Designing a minibinder against a bacterial Panacea domain protein

The target was a bacterial antitoxin SocA-like Panacea domain-containing protein.

Target sequence: MIFTWETYSDRLSAEPKNNLGLGVCYNRCEDLSMNIRKITTILCYLSEQLGGITKLQAAKLLYFIDKQHLIKYGRFVTNDIYLKYQYGPVPTKVLDIINSYDDVLFDEEKKYFLDHLAIDDGSKRGMRNKKLPDLDELSISEQETIDEVIAVYGKMSVSALVDISHEEKAWKNAEDYDMLNIEDIADELPADKKKELLSRLQQDKEINQFLRLLCA

Starting binder sequence: SNNRAIEELAKEALAMILERFMRFAEKKDAAERKGDEKSIEKIEKLNAKFQALMPLAAQIMELQAKHNQGADAEEILDALQAIRAAIEAVE

Predicted starting complex, target first:
């Protein structure tokens, strides 16, 4: 694990209050924000649909979920950062949660996570849902994307998932243990569509920066 | 006096922009949560509204600076009223 959890834990557990009481503004402006209920719901749904999953399988499926949603809808589902690991792209924040939920989750978020998931490091496919997922935590586009990824990738062996993830330009172009470039994640888009996506991402960044200025 | 009118009108115009930004941001978050094809079009329209408001905020700040430097108060008031009308048109 390249990033220290203390850095992310401080940001995830502390939601700053702006002087104007406009919490919606701040949530939109934070690239590092994570919705624990949504993350839990995705993992719960994957586990329920596939009869349990491994942590490595979850990491690969999340990468393809985020990639497909970015290409079609212009945003990730998880809002995670992906790093180049030996066995393919790895979602940094989600991996920290899966491995260290007792230390990194608190209060209602921890209760929600543990109500929905059991993680047994000693068993094969040890990530299992304890109850049905609350799909209201997912948008229609997110549910659609997850179902498409399950249909294409869900029955693949873990080694097959690793092999196809090694073909990803974003993985190939990154340095070991470094962040995957979002332009490369979207590489399969035609040049004109990729330009539109990058322009939209830049526009969103500018809007969020301006909104923070107005809220200050 | 014209100085107080300019200050009040500029603050009111910036507040109108902020109210719209917050309302549009809430609608954008709701559309992202829904995430269907119609919601994608709504997000694009909302982004266009943000882009229409951003230069109006910059113009108000420029007019405030001109006022502080002693520019013609009547021209500044007229410009602020025009900007206010432009803000009202962004709905």
């Amino acid at each position: 694990m390249i990033f220290t959890w203390e850095t992310y834990s401080d940001r995830l557990s502390a939601e700053p209050k702006n002087n104007l009481g406009l919490g919606v503004c701040y949530n939109r402006c934070e690239d590092l924000s994570m919705n624990i209920r949504k993350i839990t719901t995705i993992l719960c749904y994957l586990s329920e649909q596939l009869g349990g999953i491994t942590k490595l399988q979850a990491a690969k499926l999340l990468y393809f979920i985020d990639k497909q949603h970015l290409i079609k809808y212009g945003r990730f589902v998880t809002n995670d950062i992906y790093l180049k690991y030996q066995y393919g792209p790895v979602p940094t924040k989600v991996l920290d949660i899966i491995n260290s939920y007792d230390d990194v989750l608190f209060d209602e978020e921890k209760k929600y996570f543990l109500d929905h998931l059991a993680i047994d490091d000693g068993s094969k496919r040890g990530m299992r849902n304890k109850k049905l997922p609350d799909l209201d935590e997912l948008s229609i586009s997110e549910q659609e994307t997850i179902d498409e990824v399950i249909a294409v990738y869900g029955k693949m062996s873990v080694s097959a998932l690793v092999d196809i993830s090694h073909e990803e330009k974003a993985w190939k172009n990154a340095e070991d243990y470094d962040m995957l470039n979002i332009e490369d994640i979207a590489d399969e888009l035609p040049a004109d569509k990729k330009k539109e996506l990058l322009s939209r991402l830049q526009q969103d960044k500018e809007i969020n920066q301006f909104l923070r200025l107005l809220c200050a | 006096s014209n100085n107080r009118a300019i200050e009040e009108l500029a603050k009111e115009a910036l507040a109108m922009i902020l109210e719209r930004f917050m309302r549009f941001a809430e609608k954008k978050d709701a559309a992202e949560r829904k995430g269907d094809e119609k919601s994608i079009e709504k997000i694009e329209k909302l982004n266009a509204k943000f882009q229409a408001l951003m230069p109006l905020a910059a113009q108000i700040m420029e007019l405030q600076a001109k006022h502080n430097q002693g520019a013609d108060a009547e021209e500044i008031l007229d410009a602020l009223q025009a900007i206010r009308a432009a803000i009202e048109a962004v709905e």

Every structure and every statement about binding here comes from computational prediction, and none from measurement.

In step 1, E32Q was predicted to leave binding about the same. The change removed a negative charge from the binder's first helix while keeping the side chain's size. Neither version settled into a reliable position on the target, so there were no contacts to compare, and the starting sequence remained the working design.

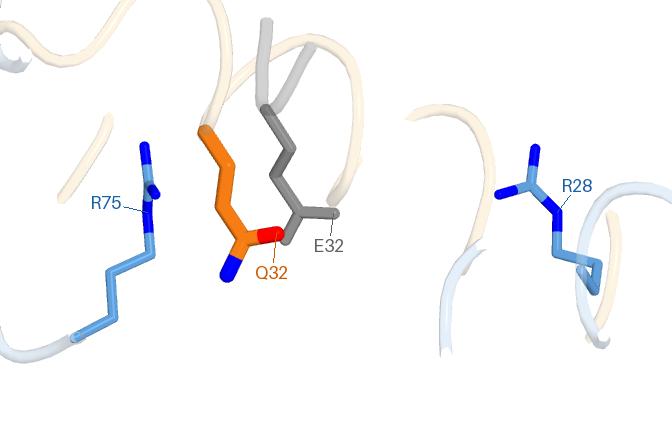
E32Q near target R28 and R75, with the old side chain in gray, the new one in orange and target residues in blue. Each close-up shows one of several predicted models, with close polar atoms joined by dashes; the discussion ignores those that don't recur across predictions.

Step 2, F50W, was predicted to diminish binding. It enlarged an aromatic side chain in the binder's second helix. The binder's placement was uncertain with either ring, so contacts could not explain the loss, and F50 stayed.

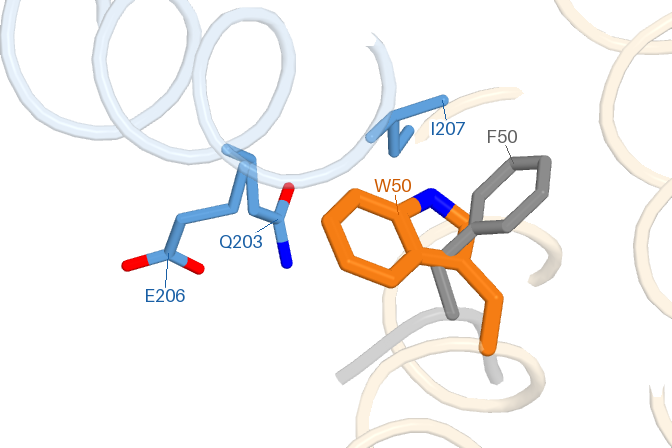
F50W with target Q203, E206 and I207, the old binder laid onto the new pose.

E26Y, in step 3, was predicted to diminish binding as well. An aromatic ring replaced an acidic group in the first helix, but the model still could not place the binder with confidence. The change was dropped with no structural explanation.

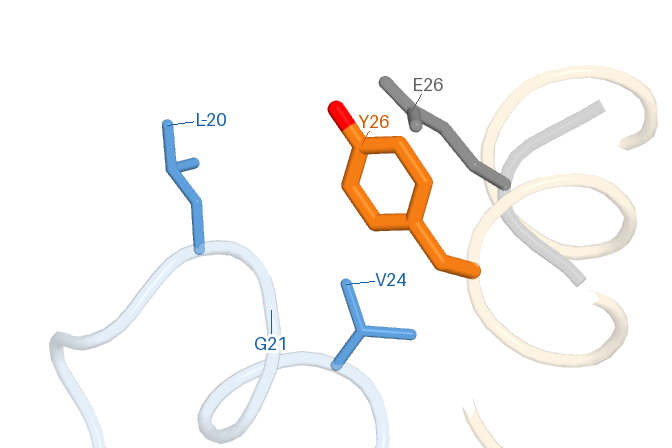
E26Y with target L20, G21 and V24.

Step 4 combined L14F/H67L and was predicted to boost binding. The binder now took up a defined position, although neither F14 in the first helix nor L67 in the second touched the target consistently. Both changes added hydrophobic character and may have acted through the packing of the binder's own helices. This step could not separate their effects, and both entered the working design.

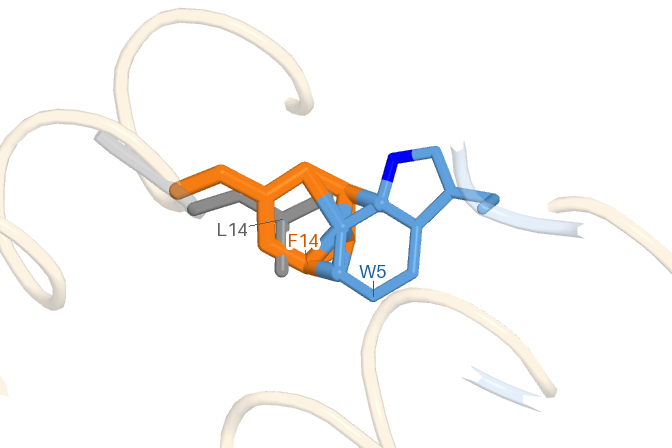
L14F with target W5, the old binder laid onto the new pose.

For step 5, E32D/I43A, the prediction was diminished binding. Binder E32 had formed a hydrogen bond involving backbone with target R75, while I43, in the second helix, had made no lasting contact. With both side chains shortened, the binder's position became uncertain again. A disturbed link to R75 or poorer packing within the binder could have been responsible, and neither change was kept.

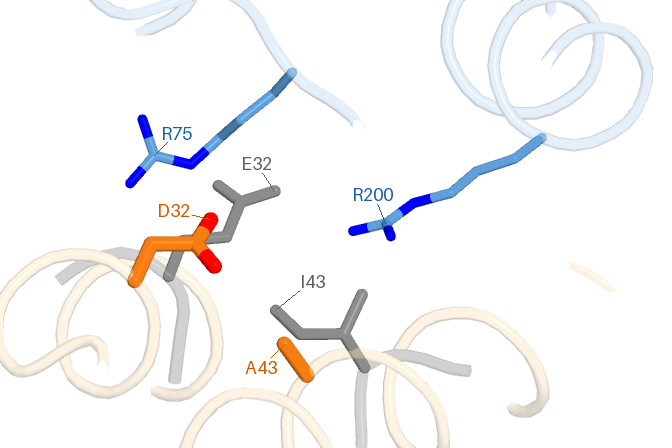
E32D/I43A with target R75 and R200.

Step 6 was the reversal F14L, which was predicted to diminish binding. The defined pose disappeared even though binder L67 was still present, so H67L alone could not account for the earlier gain. The phenylalanine mattered despite lacking a steady target contact, perhaps because its ring supported the shape of the binding face. It stayed in the working design.

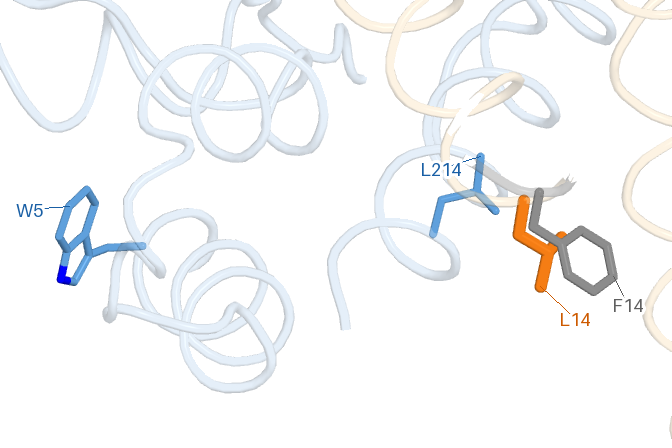
F14L with target W5 and L214.

In step 7, I40Y was predicted to boost binding. The isoleucine, in the second helix, had rested against target Y73. Tyrosine kept that contact and also reached target S141, packing against it and forming a hydrogen bond. The pose shifted, bringing a salt bridge between binder D29 and target R28 and a backbone-to-backbone hydrogen bond between binder G35 and target S141. A ring with a polar tip seemed well suited to this partly aromatic, partly polar patch, and Y40 was carried forward.

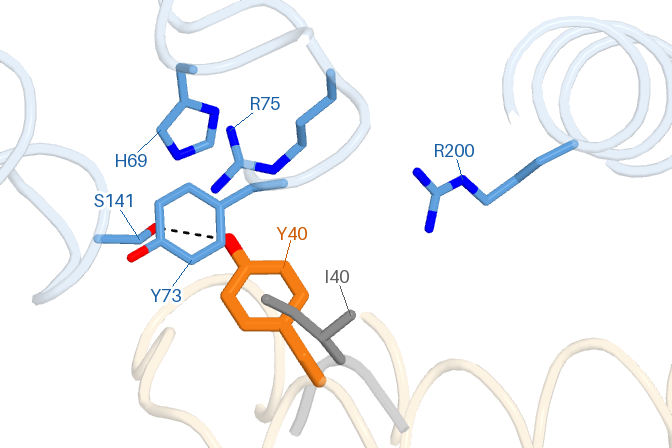
I40Y with target H69, Y73, R75, S141 and R200.

E26Q/N47L, in step 8, was predicted to diminish binding sharply. Binder E26 had only grazed target V24, and N47, in the second helix, had brushed target D204 and I207. The variant had no dependable pose. Such light contacts hardly explained so large a loss, although leucine would have been unable to hydrogen bond with the nearby acid. The pair was discarded.

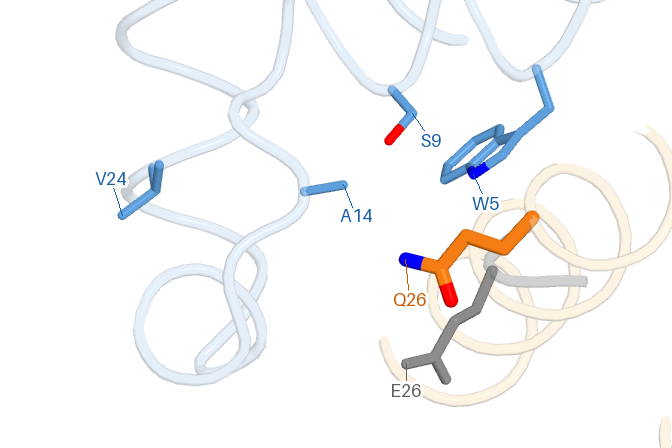
E26Q with target W5, S9, A14 and V24.

Step 9, K34R/N47D, also brought a large predicted drop in binding. Binder K34, at the end of the first helix, had joined its backbone to that of target I140 through a hydrogen bond. Arginine could in principle have done the same, yet the binder lost its defined position. Aspartate at 47 may have been repelled by target D204. Both replacements of N47 had now lost ground, which suggested a need for a neutral polar group, but each had come with another change. K34 and N47 stayed.

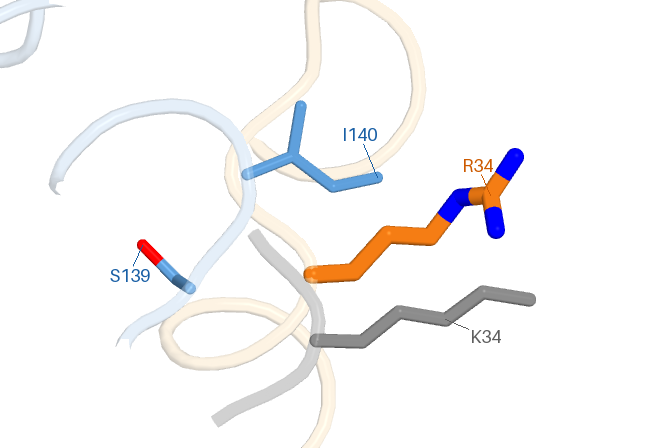
K34R with target S139 and I140.

With F21L/A57V in step 10, binding was predicted to diminish steeply. Binder F21, in the first helix, had lain against I207, F210 and L211, a hydrophobic strip on a target helix. A57, in the second helix, had just reached target F210. The variant could not be placed reliably. Leucine may have covered too little of the strip, or valine may have crowded its edge, and neither was adopted.

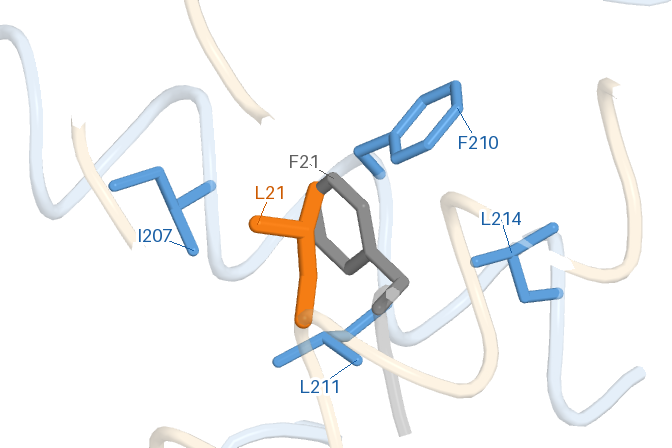
F21L with target I207, F210, L211 and L214, the variant laid onto the earlier design's pose.

Step 11, E44Q/M54Y, was predicted to diminish binding. Both positions lay in the second helix. Binder E44 had formed a salt bridge with target R200, whereas the neutral glutamine found no regular partner. M54 had leaned on target E206, and tyrosine instead hydrogen bonded to that residue and touched target W5. The pose moved, and binder A25 came away from target L211. The new contacts apparently did not repay these losses, so the working design stood.

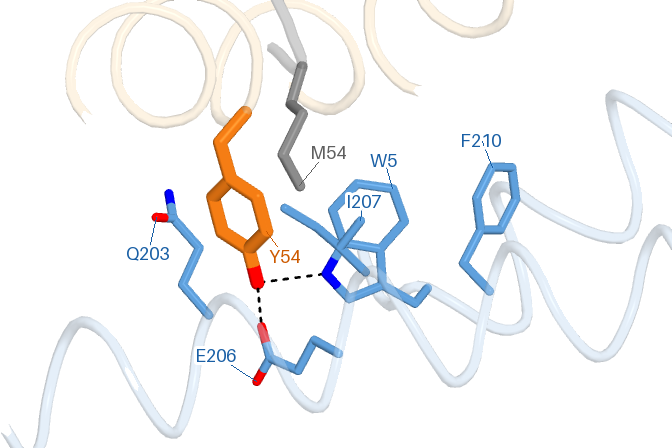
M54Y with target W5, Q203, E206, I207 and F210.

In step 12, L18Q was predicted to boost binding. Leucine and glutamine at this first-helix position both packed against target L214, and the salt bridge from binder E44 to target R200 was lost, so the contacts gave no clear reason for the gain. Glutamine may have suited the rim of the hydrophobic strip, where its stem could pack while its amide stayed exposed. Q18 joined the working design.

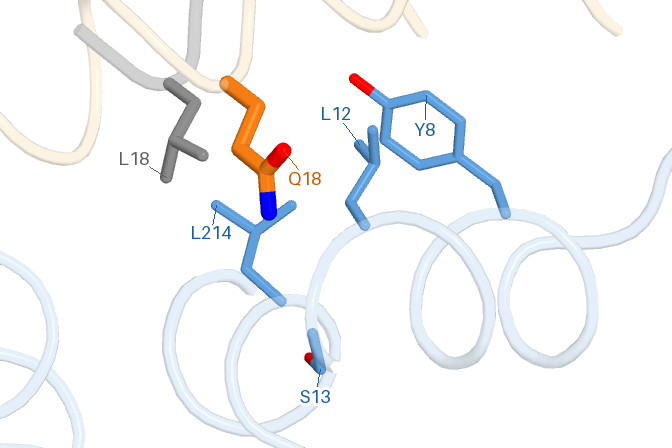
L18Q with target Y8, L12, S13 and L214.

M54Y/Q64D, in step 13, was predicted to diminish binding greatly. Binder M54 had by now been touching target E206, I207 and F210, and tyrosine gave up I207. Farther along the second helix, D64 met target F3, where Q64 had held no stable contact. The bridge from binder E44 to target R200 returned, but binder A25 lost target L211, and binder K28 and E32 lost their contacts with target R28. Both variants containing Y54 had parted A25 from L211, hinting that the rigid ring seated the binder less well than flexible methionine. Neither change was retained.

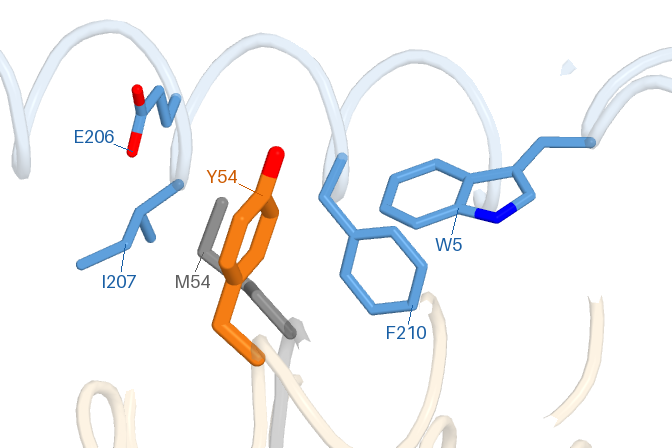
M54Y with target W5, E206, I207 and F210.

Step 14 paired E26H/F50R, and a large fall in binding was predicted. Binder E26 had skimmed target L20 and V24, and histidine only skimmed target Y26. Arginine at 50 still lay against target I207, as phenylalanine had, but put a charge beside a hydrophobic residue, which was probably unfavorable. The pose shifted and binder Q51 reached I207, while binder M22 and A25 lost their hold on target C25 and L211. The pair was set aside.

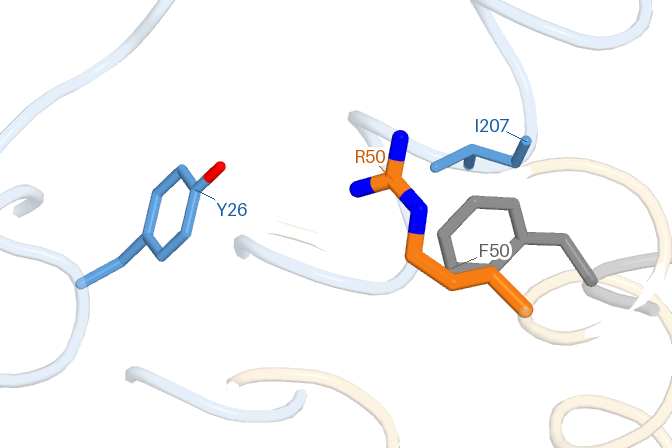
F50R with target Y26 and I207.

In step 15, M22L/F50M was predicted to boost binding. Binder M22, in the first helix, had packed against target C25 and L214, whereas leucine made only a glancing contact with target L211. M50 preserved the contact with target I207, and the neighboring binder Q51 gained a hydrogen bond to target Q203. A flexible, nonpolar side chain may have fitted position 50 better than a large ring or a charge, although the credit could not be divided between the changes. Both were carried forward.

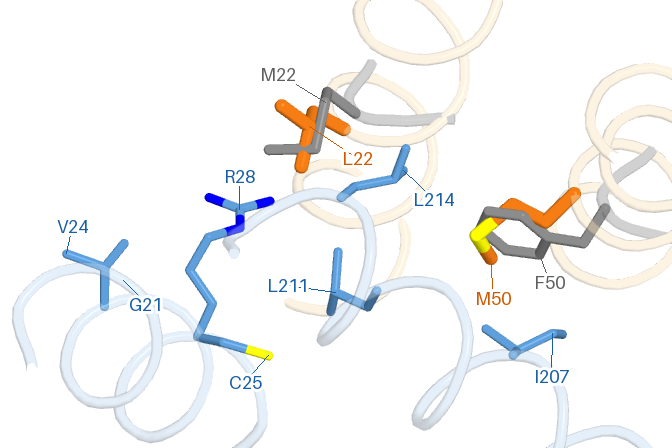
M22L/F50M with target G21, V24, C25, R28, I207, L211 and L214.

Step 16, Y40F/Q51L, was predicted to diminish binding severely. Binder Y40 had been hydrogen bonded to target R75 and S141, and Q51 to target Q203 and E206. Neither replacement could make those side-chain bonds: F40 merely rested on target R75 and R200, and L51 on target Q203, E206 and I207. In the shifted pose, binder K34 and G35 lost their backbone bonds to target I140 and S141, and binder F21 left target L214. New contacts from binder Q18, A25 and E32 did not compensate. The polar groups had probably helped hold the binder in register, and the working design kept both.

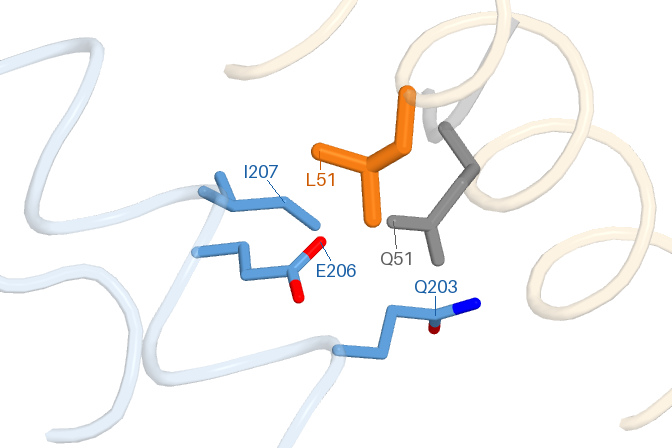
Q51L with target Q203, E206 and I207, the old binder laid onto the new pose.

The best design was the one from step 15, carrying L14F/L18Q/M22L/I40Y/F50M/H67L. It was predicted to bind far better than the starting sequence, with a confidently modelled interface.

Final binder sequence: SNNRAIEELAKEAFAMIQERFLRFAEKKDAAERKGDEKSYEKIEKLNAKMQALMPLAAQIMELQAKLNQGADAEEILDALQAIRAAIEAVE

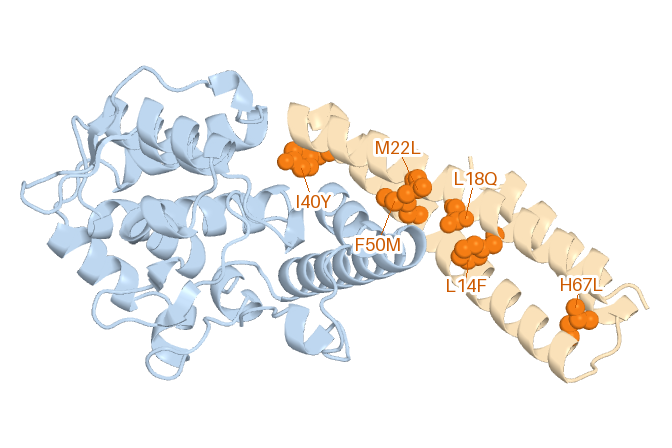
The whole final complex, with the target in pale blue, the binder in pale orange and side chains that differ from the start as orange spheres.

The predictions favored a binder that covered the target's hydrophobic strip of I207, F210, L211 and L214 with nonpolar side chains. Binder F21 spanned the strip, with aromatic F14 against L214, I17 against F210, and small A25 and A57 against L211 and F210. Flexible M50 and M54 lay over I207. At the rim, binder Q18 both packed against target L214 and hydrogen bonded to its backbone.

Around that core, the predictions favored matched polar groups. Binder Y40 set its ring against target Y73 and hydrogen bonded to R75 and S141, while the backbone of binder K34 and G35 paired with target I140 and S141. Neutral amides faced the polar side of the target helix, binder N47 bonding to D204 and Q51 to Q203 and E206. Binder K28 and E44 formed salt bridges with target D204 and R200, although the latter came and went without tracking the outcomes.

The clearest thing to avoid was leucine in place of binder F14, which diminished predicted binding on its own. Evidence from paired changes, or from a binder with no settled pose, also weighed against shrinking F21, placing tryptophan or arginine at 50 or tyrosine at 54, replacing E26 or N47, and stripping the hydrogen-bonding groups from positions 40 and 51.